User: The target is a DUF600 family protein from Kribbella.

Target sequence: MNDEVKDLLSEIAQALARSAPEDWHVLTLRISCAGDMTQTGLIATRTSGTLNRTVRLDDDGHLAALQLRRAMHQPGKGSWYNAHLTLDKFAQLDAVYDYDNPPFHGDVEPRFLIEDQRLYPREPAMLPLWHPCRPGGPSLPLCGEDD

Starting minibinder sequence: MELEIEVDGEKVIAEVIRKREKNGVLIISLYIYMVNTGTVRFENIYITLNPDFTPEDYDEETEYRIKIVVKSLR

The predicted pose of the binder on its target:
Amino acid sequence: MNDEVKDLLSEIAQALARSAPEDWHVLTLRISCAGDMTQTGLIATRTSGTLNRTVRLDDDGHLAALQLRRAMHQPGKGSWYNAHLTLDKFAQLDAVYDYDNPPFHGDVEPRFLIEDQRLYPREPAMLPLWHPCRPGGPSLPLCGEDD
Amino acid sequence: MELEIEVDGEKVIAEVIRKREKNGVLIISLYIYMVNTGTVRFENIYITLNPDFTPEDYDEETEYRIKIVVKSLR
């Protein structure tokens, strides 16, 4: 594992722990990204089993989450579009990265996905079938065709 | 800023509660109220600072990105 990624995950886990409301059982940070468009949300599962969707993460946690996607970029392989980072009461952080499903549940305009391919290039064959920059597939309008 | 957005017949109110510039990024925190279900979400969006942007350009970009977020959360 890249040391930068390991350090960022540790920073995120610490920020999550600082943000934990009193009645928490599990904290999940959701991240969705395309190009310069990033969204995060933090959900705590209460000990009752209900969800607290208004947990606030501090600025250091926000910045670490943004840096994580960039740090995980690999030349020719891009980075993930969605992530779930889950902290439990034993201070164990579990991370799930999604390279294949569209960000924002598919509600993002192609311009962000085109920008994302410029910033974090994937080999064309590694792009999902729905990606506008994927050549030759049943996809959105081709990337780079516009003026 | 406070926006009222209708998505698939559901009324949604998005309220910007905080903006902060740090490390070249504008961090924007939102309460999103799903009026029909009565649920509230705290969500964050981020805009890379751009020296060519006026304050009005940031407001327009903020509103645009809020609409993406609201639609994605339905």

Advisor: All structures and outcomes here are computed rather than measured, with each effect drawn from a comparison of predicted interfaces.

User: What does F42R do to the binder?

Advisor: It is predicted to be neutral, so the starting design remains the current lead. Like phenylalanine, arginine at this fourth-strand position makes a backbone hydrogen bond with target Arg53 and rests against target Thr54 and Arg56. Keeping these contacts may explain the tolerance, even with a positive charge now beside Arg56.

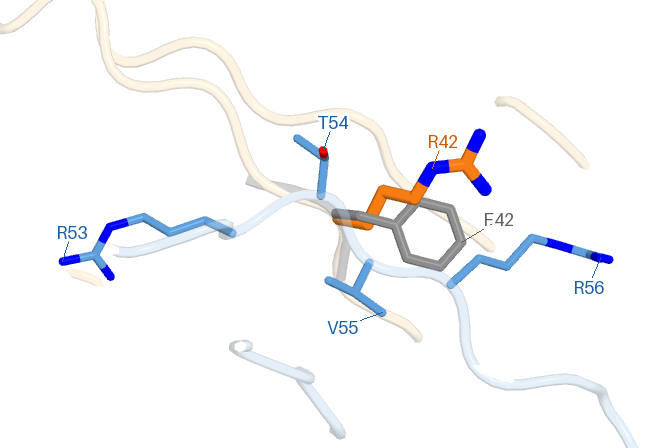
F42R beside target Arg53, Thr54 and Arg56, with the old side chain gray, the new one orange and target residues blue. In every panel, a dashed line is a polar contact in that particular model; the text counts only contacts that most of the models share.

User: What about R20N, on the second strand?

Advisor: This mutation is predicted to be beneficial and is carried forward. Binder Arg20 forms a salt bridge with target Asp59, whereas asparagine offers it a hydrogen bond. A short polar side chain may reach this partner at less cost than a long, flexible one.

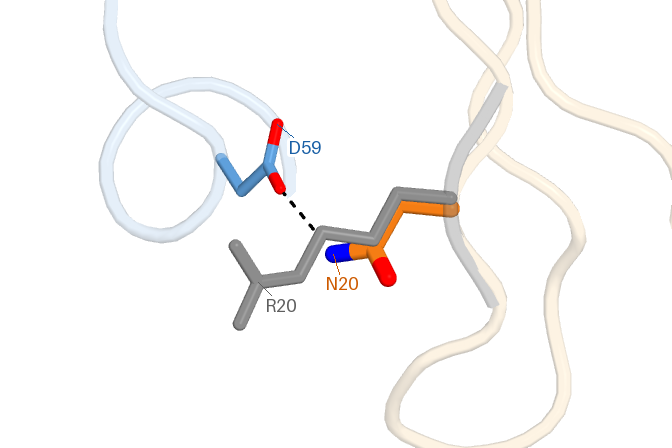
R20N beside target Asp59.

User: How does N44T fare on the fourth strand?

Advisor: It is predicted to be helpful and joins the current lead. Threonine keeps the backbone hydrogen bond with target Thr40 and still leans on target His62, though the hydrogen bond to that histidine goes. Nearby, binder Tyr46 gains a hydrogen bond to target Thr40. Threonine favors strand conformations, so it plausibly steadies the pairing between the proteins.

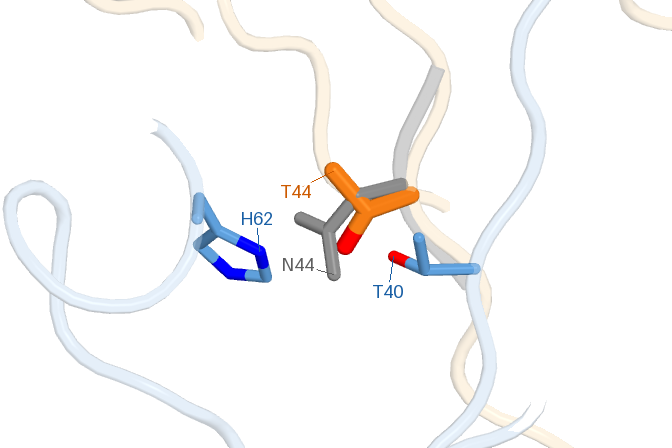
N44T with target Thr40 and His62.

User: What happens with N20R, which puts the arginine back?

Advisor: The design is predicted to bind far worse, so Asn20 stays. The salt bridge to target Asp59 returns, but binder Asn23, Ile27 and Thr48 lose contacts with target Leu63, Asp59 and Asp36, respectively. Accommodating arginine may shift the binder enough to outweigh the charge pairing.

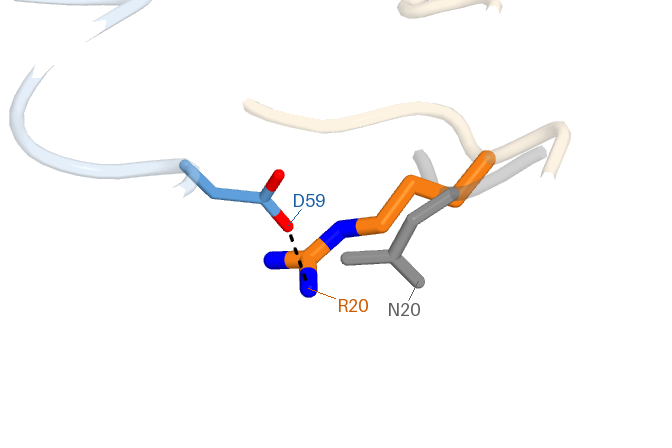
N20R next to target Asp59.

User: And I45K, on the fourth strand?

Advisor: It is predicted to be strongly deleterious and is dropped. Binder Ile45 only grazes target Thr38 and Gln39, yet with lysine the binder cannot be placed reliably, leaving no new contacts to interpret. One possibility is that a charge disrupts hydrophobic packing that supports the strand.

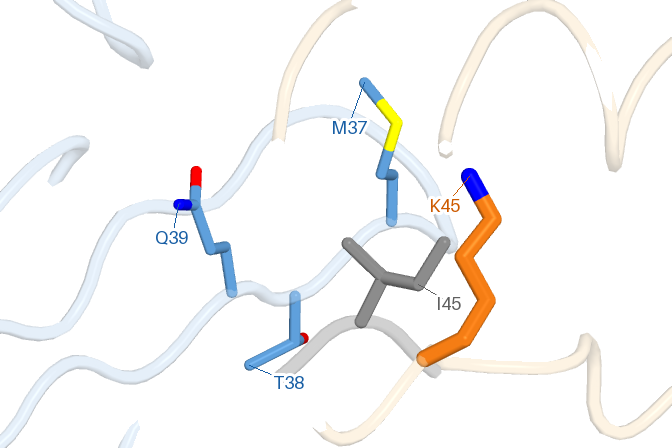
I45K near target Met37, Thr38 and Gln39.

User: What does I45A do at the same position?

Advisor: Alanine is predicted to be very harmful too, and Ile45 is kept. It makes no consistent contact with the target, and neighboring binder Tyr46 loses its hydrogen bond and packing with target Thr40. Together, the two steps suggest that position 45 needs hydrophobic bulk, despite its slight direct contact.

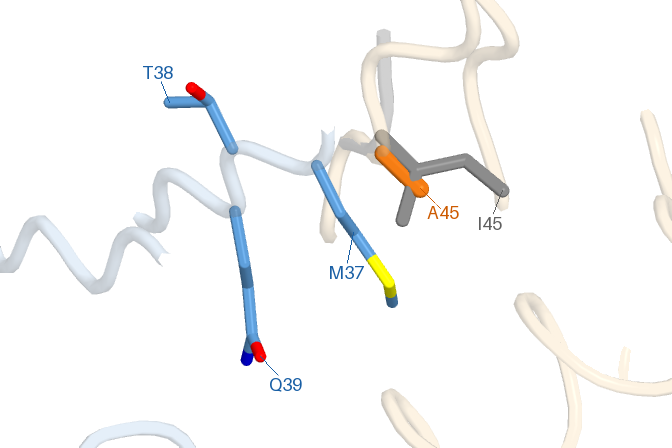
I45A near target Met37, Thr38 and Gln39.

User: What comes of combining R18E, F42I and Y46L?

Advisor: The combination is predicted to bind better and becomes the current lead. On the second strand, binder position 18 trades a salt bridge with target Asp59 for one with target Arg56. Binder Ile42 keeps the packing against target Thr54 and Arg56 and makes a backbone hydrogen bond with target Arg53.

Binder Leu46 gives up tyrosine's hydrogen bonds to target Thr40 and His62, but pairs its backbone with target Thr38 and reaches target Leu66. More complete strand pairing may explain the gain, though no single mutation can take the credit.

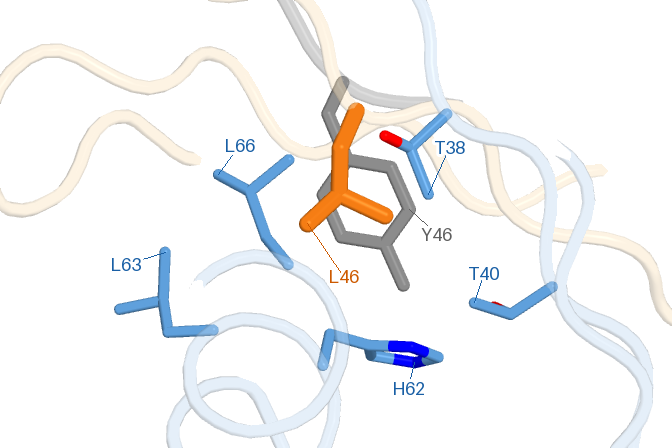
Y46L among target Thr38, Thr40, His62 and Leu66.

User: How about N20R, E43K and L73F together?

Advisor: This step is predicted to be strongly deleterious and is discarded. Binder Glu43, on the fourth strand, has a salt bridge to target Arg30 and a hydrogen bond to target Gln39, while lysine merely touches Gln39. Binder Phe73, on the helix, finds no stable partner. Binder Arg20 again pairs with target Asp59, and since it is unfavorable alone, the lost salt bridge need not be the cause.

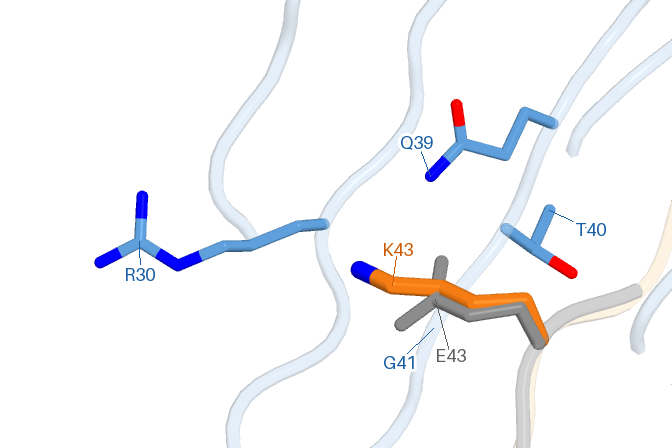
E43K with target Arg30 and Gln39.

User: What is the effect of T44Q, V69L and L73Y?

Advisor: They are predicted to be very harmful, so the current lead stands. Binder Gln44 retains the contacts with target Thr40 and His62, and Leu69 on the binder's helix still meets target Gln39. Binder Tyr73 loses leucine's faint contact with target Arg30 and Gln39. Elsewhere, the backbone bond between binder Thr48 and target Asp36 disappears, but the contacts at the mutated sites do little to explain so large a drop.

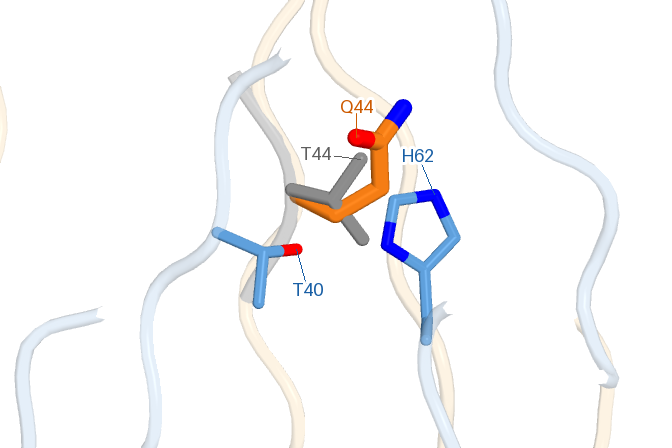
T44Q with target Thr40 and His62.

User: And L46R with R65M and I68V?

Advisor: This variant is predicted to bind worse and is set aside. Binder Arg46 gains a salt bridge to target Asp36, but loses the backbone pairing with target Thr38 and sits near positively charged target Arg70. On the binder's helix, Met65 gives up a salt bridge to target Asp36, and both it and Val68 lose touch with target Phe112. This step alone cannot separate those costs.

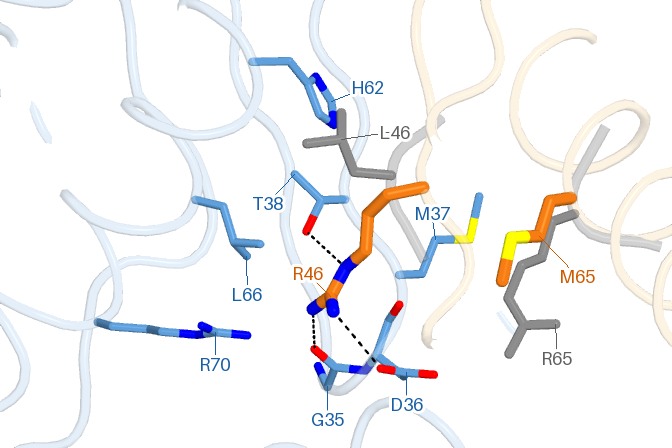
L46R and R65M around target Asp36, Met37, Thr38 and Arg70.

User: What do I17L, E18K and I27V do on the second and third strands?

Advisor: They are predicted to be neutral and are not adopted. Binder Lys18 pairs with target Asp59 in place of Arg56, whose like charge is now close by. Binder Leu17 only brushes target Arg56, and binder Val27 loses most of isoleucine's packing with target Asp59 and Leu63. With both charges available on the target, position 18 seems able to find a partner either way.

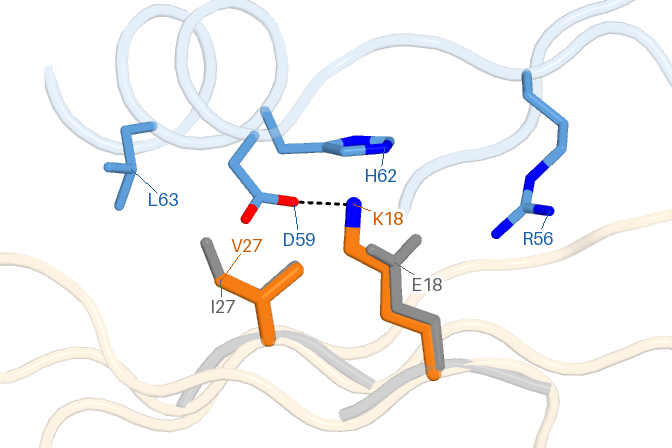
I27V and E18K near target Arg56, Asp59, His62 and Leu63.

User: How does the binder respond to I42L, E43P and R65K?

Advisor: It is predicted to bind far worse, and none of these is kept. No trustworthy arrangement of the complex emerges, so the new contacts are unknown. Proline cannot replace binder Glu43's salt bridge to target Arg30, and it lacks the backbone NH used in sheets. It may distort the pairing strand, although the other two mutations could contribute.

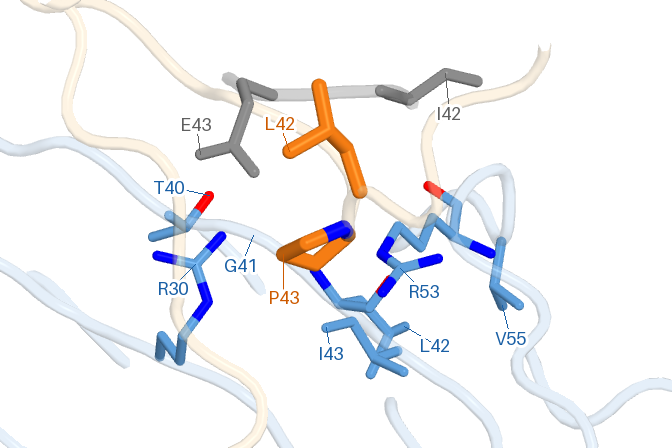
I42L and E43P, laid onto the earlier design's pose, near target Arg30, Thr40 and Arg53.

User: What does I68V do by itself?

Advisor: It is predicted to be harmless but brings no gain, so Ile68 stays. Valine still nestles against target Met37 and Phe104, and exchanges target Phe112 for Val108. This hydrophobic patch appears to accept either branched side chain.

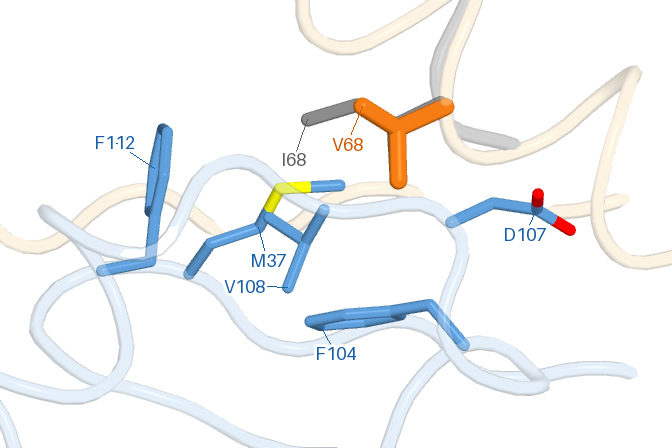
I68V among target Met37, Phe104, Val108 and Phe112.

User: And T39E, on the fourth strand?

Advisor: The mutation is predicted to be neutral, leaving the current lead unchanged. Binder Thr39 has no regular partner, while glutamate forms a salt bridge with target Arg53. The attraction may be offset by the cost of drawing both charges away from water.

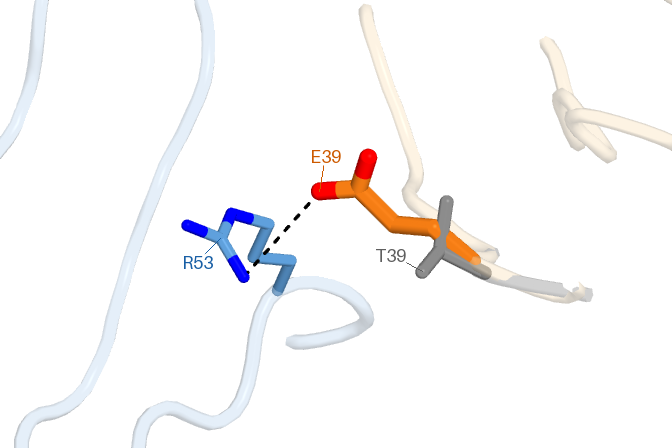
T39E beside target Arg53.

User: What about K22M, E43Q and L46F?

Advisor: Together they are predicted to be deleterious and are not retained. Met22, on the binder's second strand, keeps contact with target Leu63 but loses the salt bridge to target Asp60. Binder Gln43 keeps its hydrogen bond to target Gln39 but loses the bridge to target Arg30. Binder Phe46 lies against much the same surface as leucine, without the backbone bond to target Thr38. Any of these losses could matter.

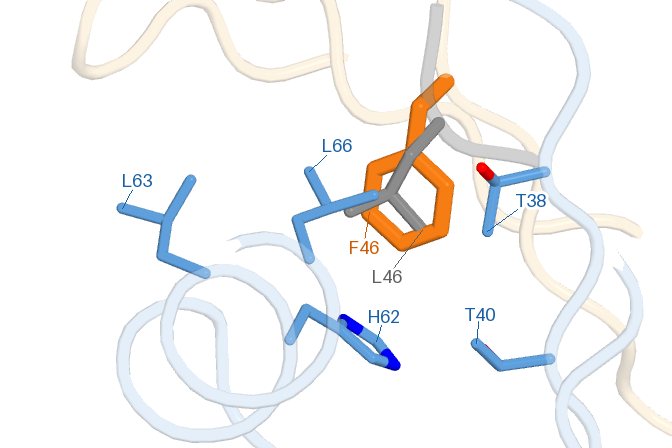
L46F among target Thr38, Thr40, His62 and Leu66.

User: How does R65M fare alone?

Advisor: It is predicted to be neutral, and Arg65 remains. Methionine loses the salt bridge to target Asp36 but removes a like charge near target Arg111, perhaps an even trade. It stays against target Met37 and meets Phe104 instead of Phe112. Since R65M and I68V are each tolerated, L46R is the likeliest cause of their combined setback, though the mutations may interact.

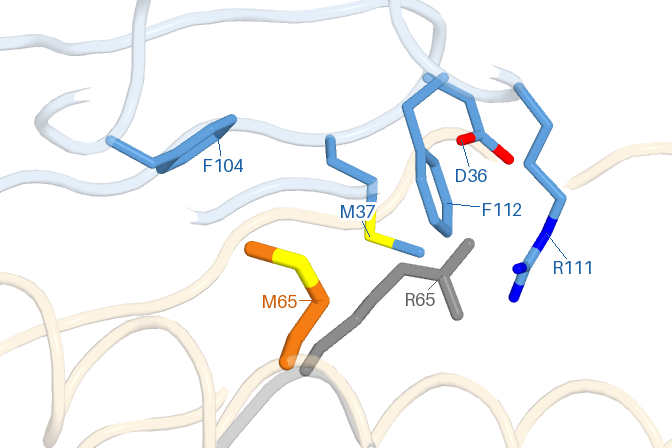
R65M with target Asp36, Met37, Phe104, Arg111 and Phe112.

User: What happens with I47M, T48P and T62I?

Advisor: This step is predicted to be beneficial, and the variant becomes the current lead. Binder Pro48, at the far end of the fourth strand, stays against target Asp36 but loses threonine's backbone bond to it and a hydrogen bond to target Arg70. Binder Met47 only skims Asp36, and Ile62 on the binder's helix has no lasting target contact, much like the residues they replace.

Elsewhere, binder Arg65 gains a hydrogen bond to the backbone of target Asp36, and binder Asn23 meets target Leu63. The contacts do not clearly explain the gain, which might reflect the binder's own packing or rigidity.

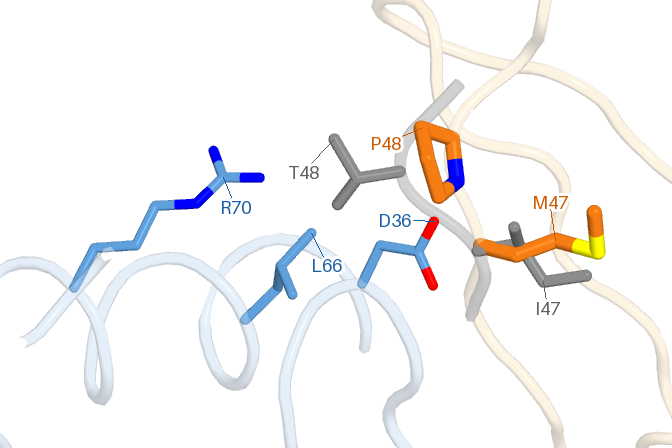
T48P and I47M near target Asp36, Leu66 and Arg70.

User: And V40M, E43Q and I45M, all on the fourth strand?

Advisor: They are predicted to be harmless, with no advantage, and are not carried forward. Binder Met40 makes fuller contact with target Thr54, while binder Gln43 loses the salt bridge to target Arg30 and keeps its bond to Gln39, so opposing effects may cancel. Binder Met45 lightly touches target Met37 and Thr38, and its tolerance here fits a need for hydrophobic bulk.

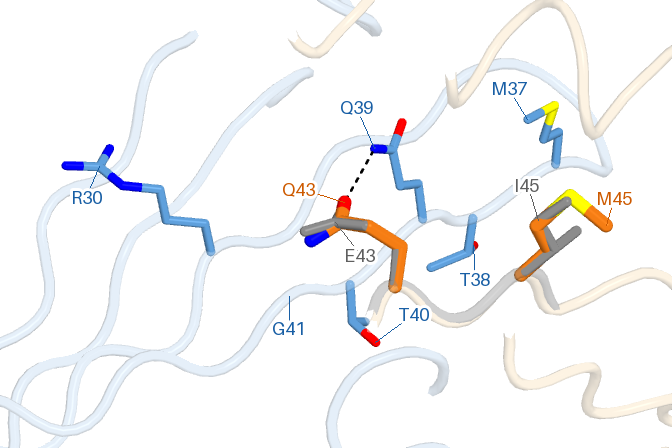
E43Q and I45M with target Arg30, Met37, Thr38 and Gln39.

User: Which design is best overall?

Advisor: The one carrying R18E, R20N, F42I, N44T, Y46L, I47M, T48P and T62I. It is predicted to bind far better than the start, with a confidently modelled interface.

Its sequence is: MELEIEVDGEKVIAEVIEKNEKNGVLIISLYIYMVNTGTVRIETILMPLNPDFTPEDYDEEIEYRIKIVVKSLR

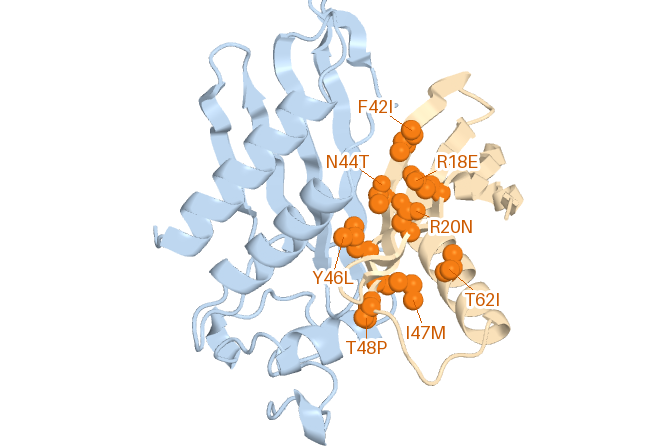
The whole final complex, with the target pale blue, the binder pale orange and side chains that differ from the start as orange spheres.

User: What does this target want from a binder?

Advisor: The predictions favor a binder strand whose positions 42, 44 and 46 pair through the backbone with target Arg53, Thr40 and Thr38. Isoleucine, threonine and leucine suit those positions, though only threonine's benefit is isolated. Position 45 favors a sizeable hydrophobic side chain. Binder Glu43 complements target Arg30 and Gln39, with glutamine tolerated in one combination.

Beside that strand, the favored design has a short polar Asn20 facing target Asp59, with binder Glu18 and Lys22 pairing with target Arg56 and Asp60. Nonpolar binder Val25 and Ile27 cover the patch around target Leu63. On the helix, isoleucine or valine at 68 and arginine or methionine at 65 suit the hydrophobic surface around target Met37 and Phe104.

The predictions argue against arginine at binder position 20 and lysine or alanine at 45. With less certainty, because they appear only in combinations, they also disfavor proline or lysine at 43, glutamine at 44, and arginine or phenylalanine at 46. Preserving the strand pairing and its supporting packing appears to matter more than adding a salt bridge.